Designing a minibinder against a Burkholderiaceae DUF4142 domain-containing protein

The surface that the binder covered was a mostly helical face of a DUF4142 domain-containing protein from Burkholderiaceae. Methionine, leucine and threonine side chains ran along its middle, with lysines and histidines around them. The binder, 69 residues long, lay against it with two helices joined by a loop.

Target sequence: MKRVTAIAAMCCGLAAIPHIAGAQTEAASTTTANPLPQADKDFVQAASMSSSTEIDAAKLATKNSSDKDVKSFAHHMMLDHTKLTMQLKMAAPHGVAVPKDNSDTTVLDSLKGLHGKAFDQAYIQKVGVKGHEDALSAFKKEISDGQNADLKKAAQKALPTIEEHYKMAQDLAAKKVTQ

Starting binder sequence: DDDEDDEDDDEDEQERRARALQRIFEKPIDELEKAGFDYDNDDADEILIKIIDIMQEVFDEFLEAFRRN

The predicted pose of the binder on its target:
């Protein structure tokens, strides 16, 4: 078997040169390598974004909050969403990329300049309550509409944790936002 | 009996090893949750963030290693 390292096929647009090992054509992104059904694709994106956002916002909370209950919630979110991210990556089929660093930057940007109570209220409402409400919707939709067995099982396994997080966030909002 | 013939046994064995290693990565997180990470200390927060970041990076490397074959 001869070694053919024709990796320079970057400019193969027109010539499409030979099979320059079609492997150089962004194998991860587009071809027939991974035709995950749309509902499952939407779940991977939504679950990845949810956990990435929760982790990054919790990091902000360790710096921008001085409220012990808010920081305790943030620590819990960091730990649980790290596990949830690992579980998602394990459940995703071989060849399916779970996005890295997939946080909702609009949400994070809205928090970065806030401190103290202003931070606490925005963090609890946008990330704690709304973020988990959206996550619950995405996980339930995968359970009902998803077609990939491993992703559906992962969503089912995670759902009680997401429900618990939502309840914790609602309780925290009652203490910190409505007062 | 070539490499491919061990294919099914190797895949089952690789998946079993991957699940075992997944438990190794989740156990430290479970223990941190049980301990009640309630530090009122900026240094402890920074260490927790480093732990989480390192664990995610090593986990990604673990998955890449097991998905290569």
């Amino acid at each position: 078997m001869k070694r053919v390292t024709a990796i320079a096929a970057m400019c193969c647009g027109l010539a499409a040169i030979p099979h320059i090992a079609g492997a150089q054509t962004e194998a991860a992104s587009t071809t027939t390598a991974n035709p995950l059904p749309q509902a499952d694709k939407d779940f991977v994106q939504a679950a990845s974004m949810s956990s990435s956002t929760e982790i990054d916002a919790a990091k902000l909370a360790t710096k921008n909050s001085s409220d012990k209950d808010v920081k305790s919630f943030a620590h819990h979110m960091m730990l649980d969403h790290t596990k949830l991210t690992m579980q998602l990556k394990m459940a995703a089929p071989h060849g399916v990329a779970v996005p890295k660093d997939n946080s909702d930057t609009t949400v994070l940007d809205s928090l970065k300049g806030l401190h103290g109570k202003a931070f606490d209220q925005a963090y609890i409402q946008k990330v704690g309550v709304k973020g988990h409400e959206d996550a619950l919707s995405a996980f339930k939709k995968e359970i009902s509409d998803g077609q990939n067995a491993d992703l559906k099982k992962a969503a089912q396994k995670a759902l009680p944790t997401i429900e618990e997080h939502y309840k914790m966030a609602q309780d925290l909002a009652a203490k910190k936002v409505t007062q | 009996d070539d490499d491919e013939d061990d294919e099914d046994d190797d895949e089952d064995e690789q998946e079993r090893r991957a699940r075992a290693l997944q438990r190794i990565f989740e156990k430290p997180i479970d223990e941190l949750e049980k301990a009640g990470f309630d530090y009122d200390n900026d240094d402890a927060d920074e260490i927790l963030i480093k732990i989480i970041d390192i664990m995610q990076e090593v986990f990604d490397e673990f998955l890449e290693a097991f998905r290569r074959n």

All structures and outcomes here were computed rather than measured, with each effect judged by comparing predicted interfaces. At the start, the binder's first helix covered target L79, K83 and M86, while its second ran from target K59 and H75 to K89 and H94. Each mutant was made from, and compared with, the best design so far, called the current lead. Mutations always refer to the binder.

The L48F+F62L mutant was predicted to be an affinity-reducing change. In the second helix, binder L48 had rested against target H75 and M78, and phenylalanine reached L79 as well. Binder position 62 had no lasting contact in either form. The pose shifted and binder Q56 left target T82, so the bulky ring may have gained its reach at the expense of the fit elsewhere.

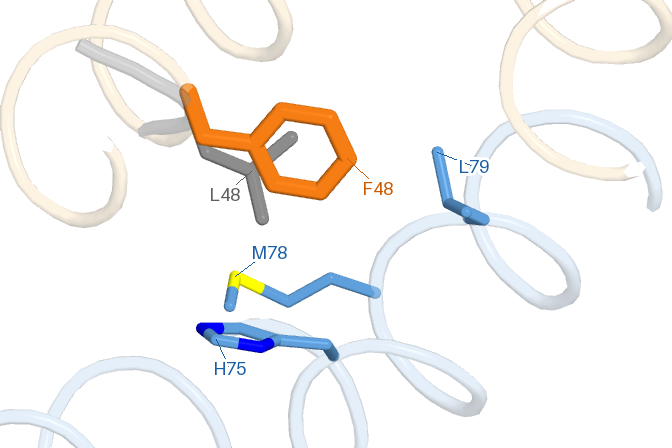
L48F is shown with the old side chain in gray, the new one in orange, and target H75, M78 and L79 in blue. Throughout, dashed lines are the polar contacts of just the one model drawn; the text follows the consensus of the predictions, so the two can differ.

Predicted affinity improved after Q22M+Q56L, and this mutant became the current lead. In the first helix, binder Q22 had only grazed target Q87 and M90, whereas methionine settled against M86, Q87 and M90. In the second, L56 kept the glutamine's contact with target T82 and added T85. Both mutations replaced a polar amide with a hydrophobic side chain, which plausibly suited the target's methionines and threonine methyl groups, though neither could be credited alone.

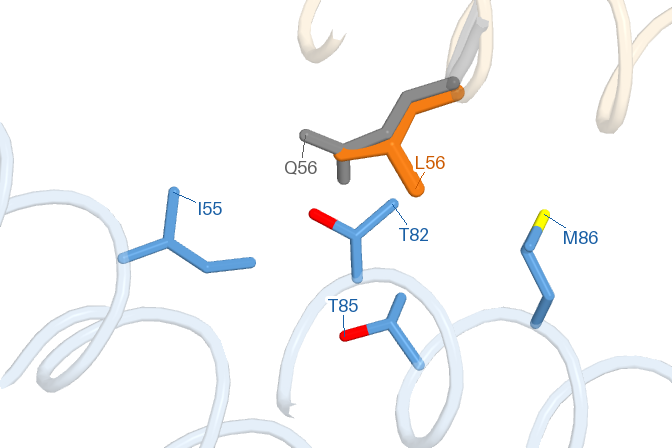
Q56L is shown beside target I55, T82, T85 and M86.

The E11R+F37L mutations boosted modelled affinity and were carried forward into the current lead. Binder E11, in the first helix, had lacked a stable partner, but arginine formed a salt bridge with target D150. In the loop, binder F37 had leaned on target H75; leucine contacted H75, H76 and L79, and its backbone hydrogen-bonded to H75. Binder A18 also gained target M90, and binder L48 gained target L79. The new charge pair, a better-seated loop, or both could explain the gain.

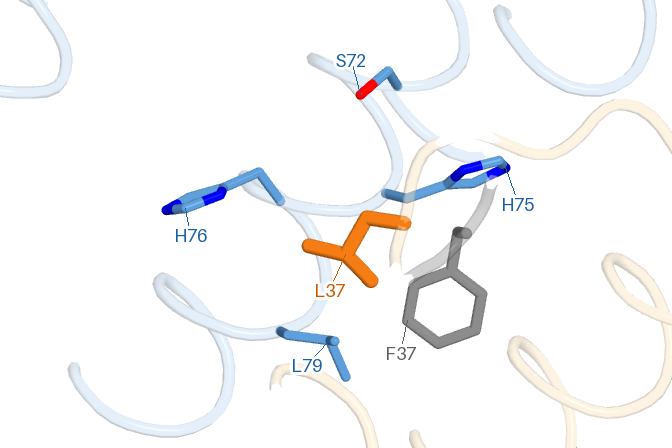
F37L is shown beside target S72, H75, H76 and L79.

The computed affinity of E15D+L32A sank far below that of the current lead. Both sites lay in the first helix. Binder L32 had packed against target L79, which alanine hardly reached, while D15 brushed target M90 and H94 where glutamate had made no steady contact. The pose moved, and binder L48 also lost target L79. Uncovering that hydrophobic side chain was a likely cost.

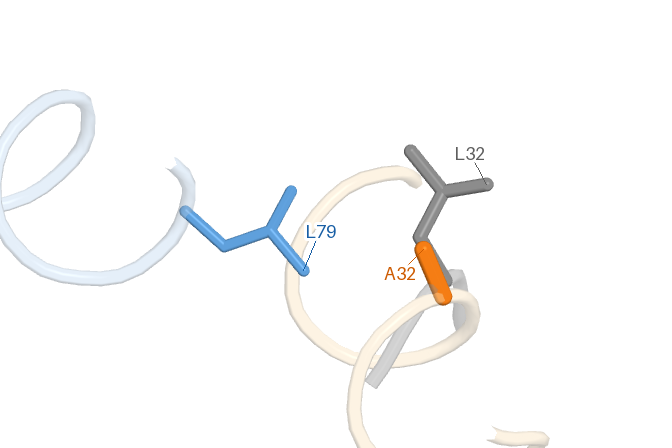
L32A is shown beside target L79.

According to the prediction, I24E+D60Q made the binder no better or worse at holding the target, so the current lead stayed. Binder position 24, in the first helix, remained without a steady partner. In the second helix, binder D60 traded salt bridges to target K89 and K100 for a glutamine hydrogen bond to K89. The negative charge therefore seemed dispensable, at least when a polar contact replaced it.

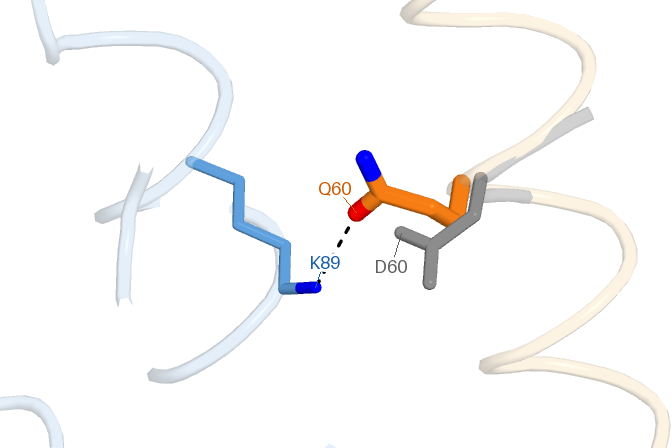
D60Q is shown beside target K89, with the old binder laid onto the new pose.

In the modelled complex, F25L+L63Y was an affinity-reducing change. Leucine at binder position 25 still touched target M86, as phenylalanine had. Late in the second helix, binder L63 had contacted target K89 and M90; tyrosine kept K89 and hydrogen-bonded to the backbone of V96, but gave up M90. Binder L21 lost target M90 too, suggesting that the polar gain did not repay the lost cover on this methionine.

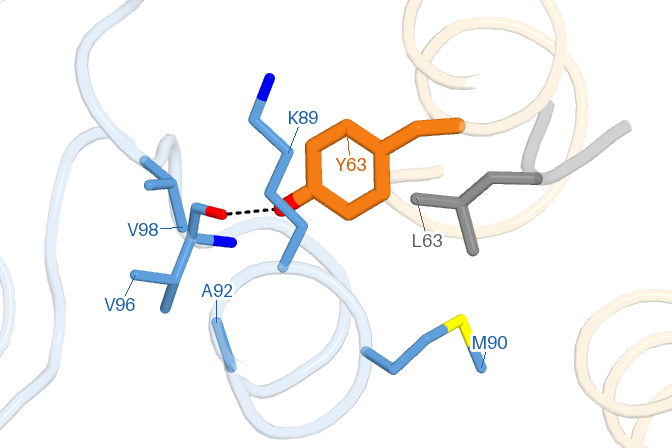
L63Y is shown among target K89, M90, A92, V96 and V98.

Expected affinity was reduced after D38W+I49E. Binder I49, in the second helix, had lain against target K59. Glutamate kept that contact and added packing with M78, a hydrogen bond to T62 and a salt bridge to K63. In the loop, binder D38 had skimmed target K68 and S72, and tryptophan found no stable partner. Neighboring L37 lost its hydrogen bond to target H75 and its hold on H76 and L79, so a loosened loop may have outweighed the glutamate's gains.

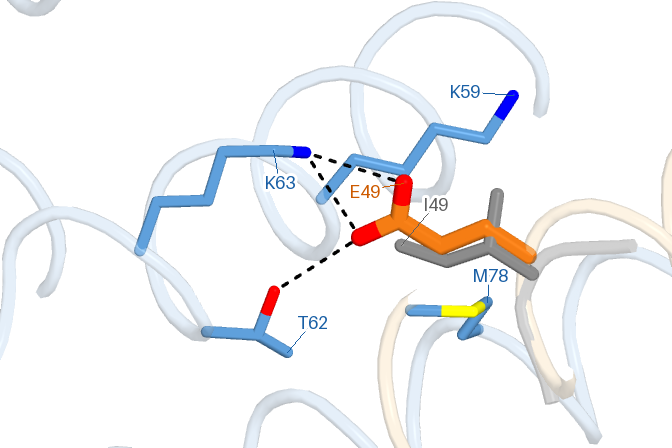
I49E is shown beside target K59, T62, K63 and M78.

The M22I+L48I mutations compromised predicted affinity. Isoleucine at binder position 22 kept target M86 and Q87 but no longer reached M90. At position 48, it lost the leucine's contacts with target H75, M78 and L79. Isoleucine branches close to the backbone and places its bulk differently from methionine or leucine, so shape appeared to matter even when hydrophobic character was conserved.

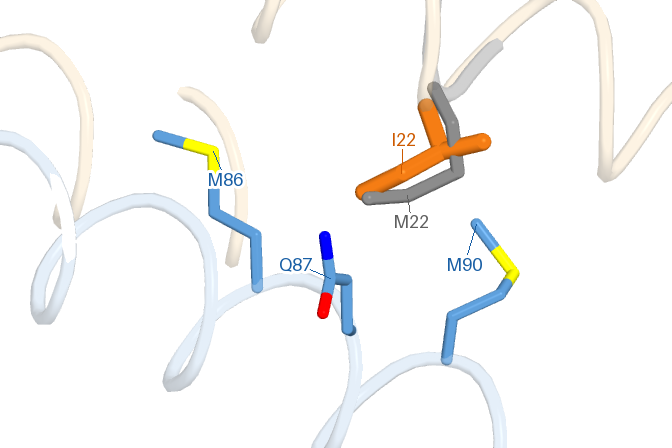
M22I is shown beside target M86, Q87 and M90.

The modelled affinity of E26D+Y39A fell far below the current lead's. In the first helix, binder E26 had lain along target K83 and hydrogen-bonded to Q87; the shorter aspartate formed a salt bridge with K83 but lost Q87. In the loop, alanine removed the ring that binder Y39 had set against target H75. The pose shifted and the first helix shed further contacts. Either shortening could have contributed.

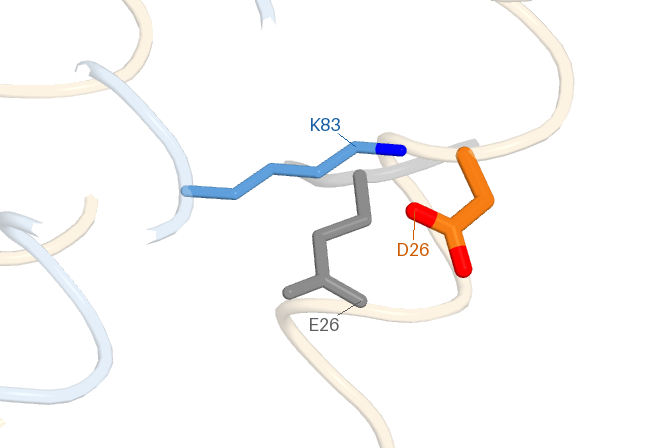
E26D is shown beside target K83, with the old binder laid onto the new pose.

The prediction was that Y39L+D53I made the binder much worse at holding the target. Leucine at binder position 39 scarcely reached target H75, where tyrosine had packed. In the second helix, isoleucine replaced the salt bridge from binder D53 to target K59 with a glancing touch. Binder D40 also lost its salt bridge to target K71. Aliphatic side chains seemed poor substitutes for a flat ring beside histidine and an acid beside lysine.

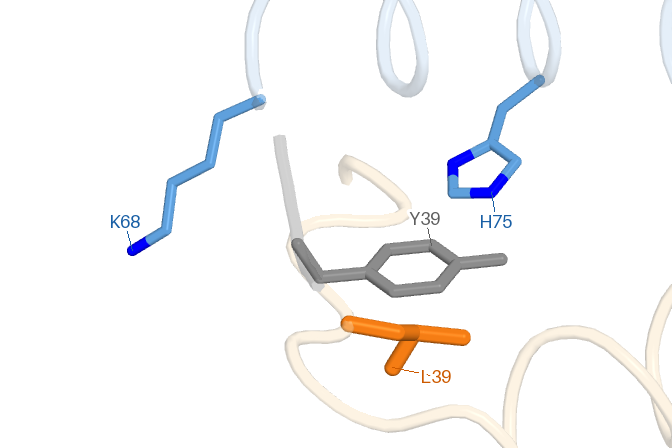
Y39L is shown beside target K68 and H75.

For the computed complex, I49K+I52E was a strongly affinity-reducing change. Binder I52, in the second helix, had covered target M78, L79 and T82. Glutamate lost L79, gained I55 and formed a salt bridge with K59, but brought a charge into a largely nonpolar patch. Lysine at binder position 49 kept target K59 and added M78, yet sat near the like-charged K63. Charge burial and repulsion were both plausible penalties.

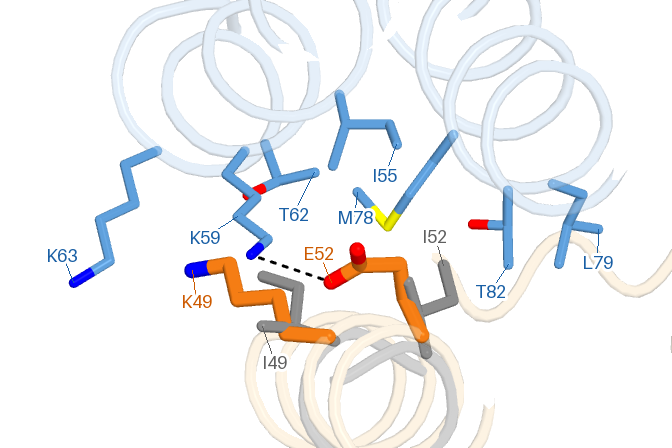
I52E and I49K are shown among target I55, K59, T62, K63, M78, L79 and T82.

Predicted affinity dropped after I29V+D40W. In the first helix, binder I29 had touched target L79, T82 and K83, and the smaller valine lost T82. In the loop, tryptophan gave up the salt bridge from binder D40 to target K71 and only brushed H75. The pose moved, and although binder D42 took over target K71, binder I52 lost target L79 and binder Y39 lost target H75. Thinner packing may thus have mattered more than the missing charge.

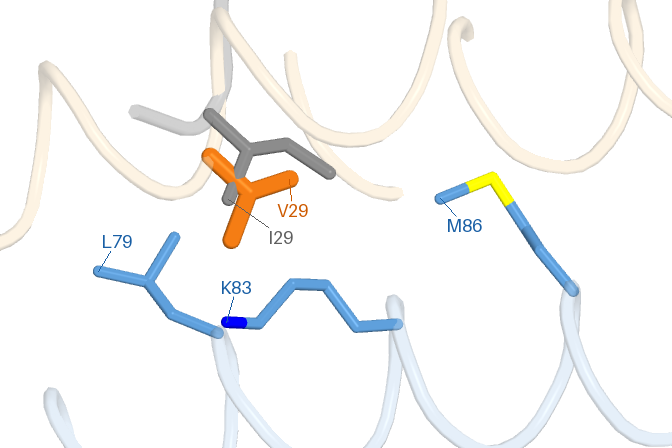
I29V is shown beside target L79, K83 and M86, with the old binder laid onto the new pose.

The L48Y+F59V mutations severely compromised modelled affinity. Tyrosine at binder position 48 kept target H75 and M78 and hydrogen-bonded to the H75 backbone, but lost L79. Further along the second helix, binder F59 had spanned target M86 and K89, while valine reached only M86. The pose shifted, and binder L21 and M22 left target M90. Too much bulk at one site and too little at the other may have unseated the helices.

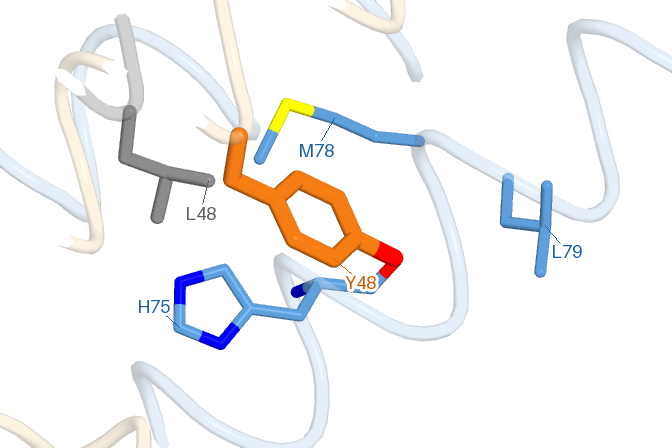
L48Y is shown beside target H75, M78 and L79, with the old binder laid onto the new pose.

The affinity of A18V+D60P was expected to sink far below the current lead's. Valine at binder position 18, in the first helix, touched target M90 as alanine had. Proline at position 60 rested on target K89 but lost the salt bridges to K89 and K100, and the pose changed. Since losing the charge had been tolerated with glutamine, likelier causes were proline's disruption of helical hydrogen bonding or crowding by the valine.

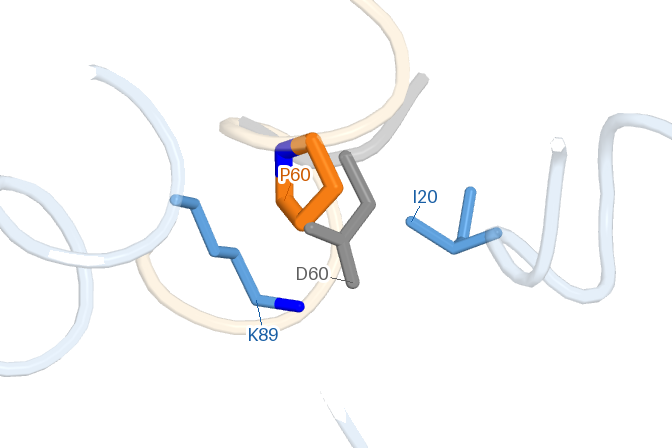
D60P is shown with target I20 and K89, with the old binder laid onto the new pose.

By the prediction, E26Y+D60P left the binder far worse at holding the target. Tyrosine at binder position 26 preserved the contact with target K83 and the hydrogen bond to Q87, and added packing against M86 and Q87. Those contacts did not explain the fall. Proline again removed the salt bridges, and binder R67 lost its hydrogen bond to the backbone of target K89. A disturbed second helix was again the suspect, although proline was never tested alone.

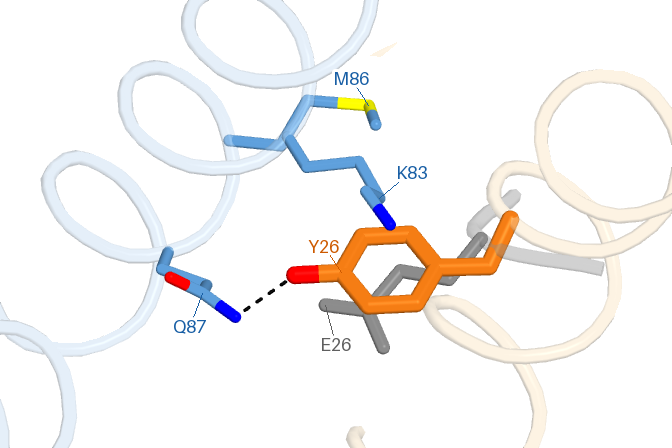
E26Y is shown beside target K83, M86 and Q87.

The D40E+F59Y mutant was computed to be an affinity-reducing change. The longer acid at binder position 40 moved its salt bridge from target K71 to K68. Tyrosine at position 59 kept target M86 and K89 and added a hydrogen bond to the M86 backbone. Other contacts came and went, with binder L37 losing target H76 and binder L48 losing target L79. Poorer seating around the loop was one possible explanation.

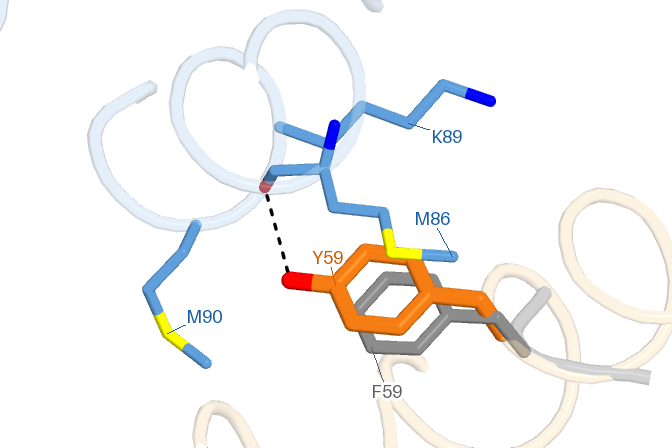
F59Y is shown beside target M86, K89 and M90, with the old binder laid onto the new pose.

Modelled affinity was reduced after D38E+Y39L. Binder D38 had grazed target K68 and S72, and glutamate grazed only K68. Leucine at position 39 again made little of the tyrosine's contact with target H75, and binder L37 let go of target H75 and H76. Every mutant lacking Y39 had fared worse, which suggested that its ring helped seat the loop.

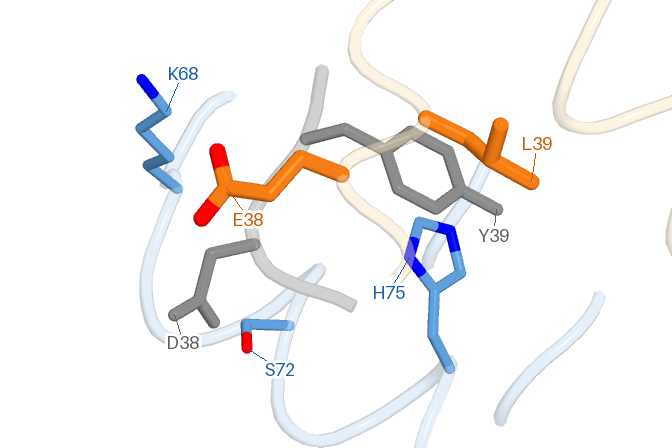
Y39L and D38E are shown beside target K68, S72 and H75.

The best design overall carried E11R+Q22M+F37L+Q56L. It was predicted to bind far better than the starting design, and its interface was modelled with confidence.

Final binder sequence: DDDEDDEDDDRDEQERRARALMRIFEKPIDELEKAGLDYDNDDADEILIKIIDIMLEVFDEFLEAFRRN

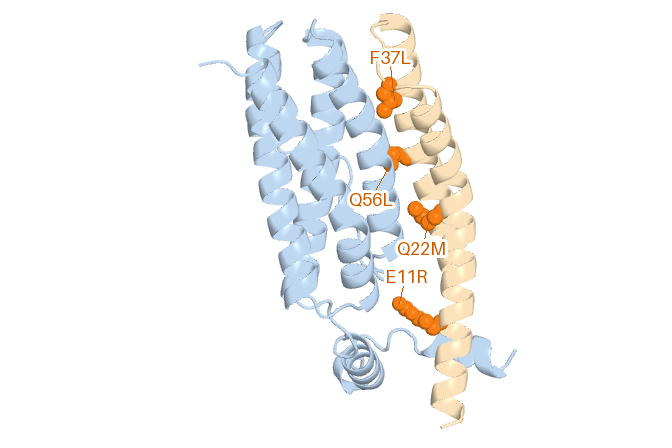
The whole final complex is shown with the target in pale blue, the binder in pale orange, and the side chains that differ from the start as orange spheres.

The predictions favored a binder that covered target M78, L79, T82, M86 and M90 with closely fitted hydrophobic side chains. On the binder, that meant a long, flexible methionine at 22, leucines at 32, 48, 56 and 63, isoleucines at 29 and 52, and phenylalanines at 25 and 59. They also favored a loop held against target H75 by binder L37 and an aromatic Y39. Around this core, binder R11 paired with target D150, binder D40 and D53 met target K71 and K59, and binder E26 reached target Q87, while position 60 accepted aspartate or glutamine.

Because mutations came in pairs, these preferences remained inferences. The predictions argued against shrinking the core side chains, putting a ring or isoleucine at binder position 48, placing charges at 49 and 52, removing the ring at 39, and introducing proline at 60. They generally favored keeping the hydrophobic fit and the loop intact over adding a hydrogen bond or salt bridge at their expense.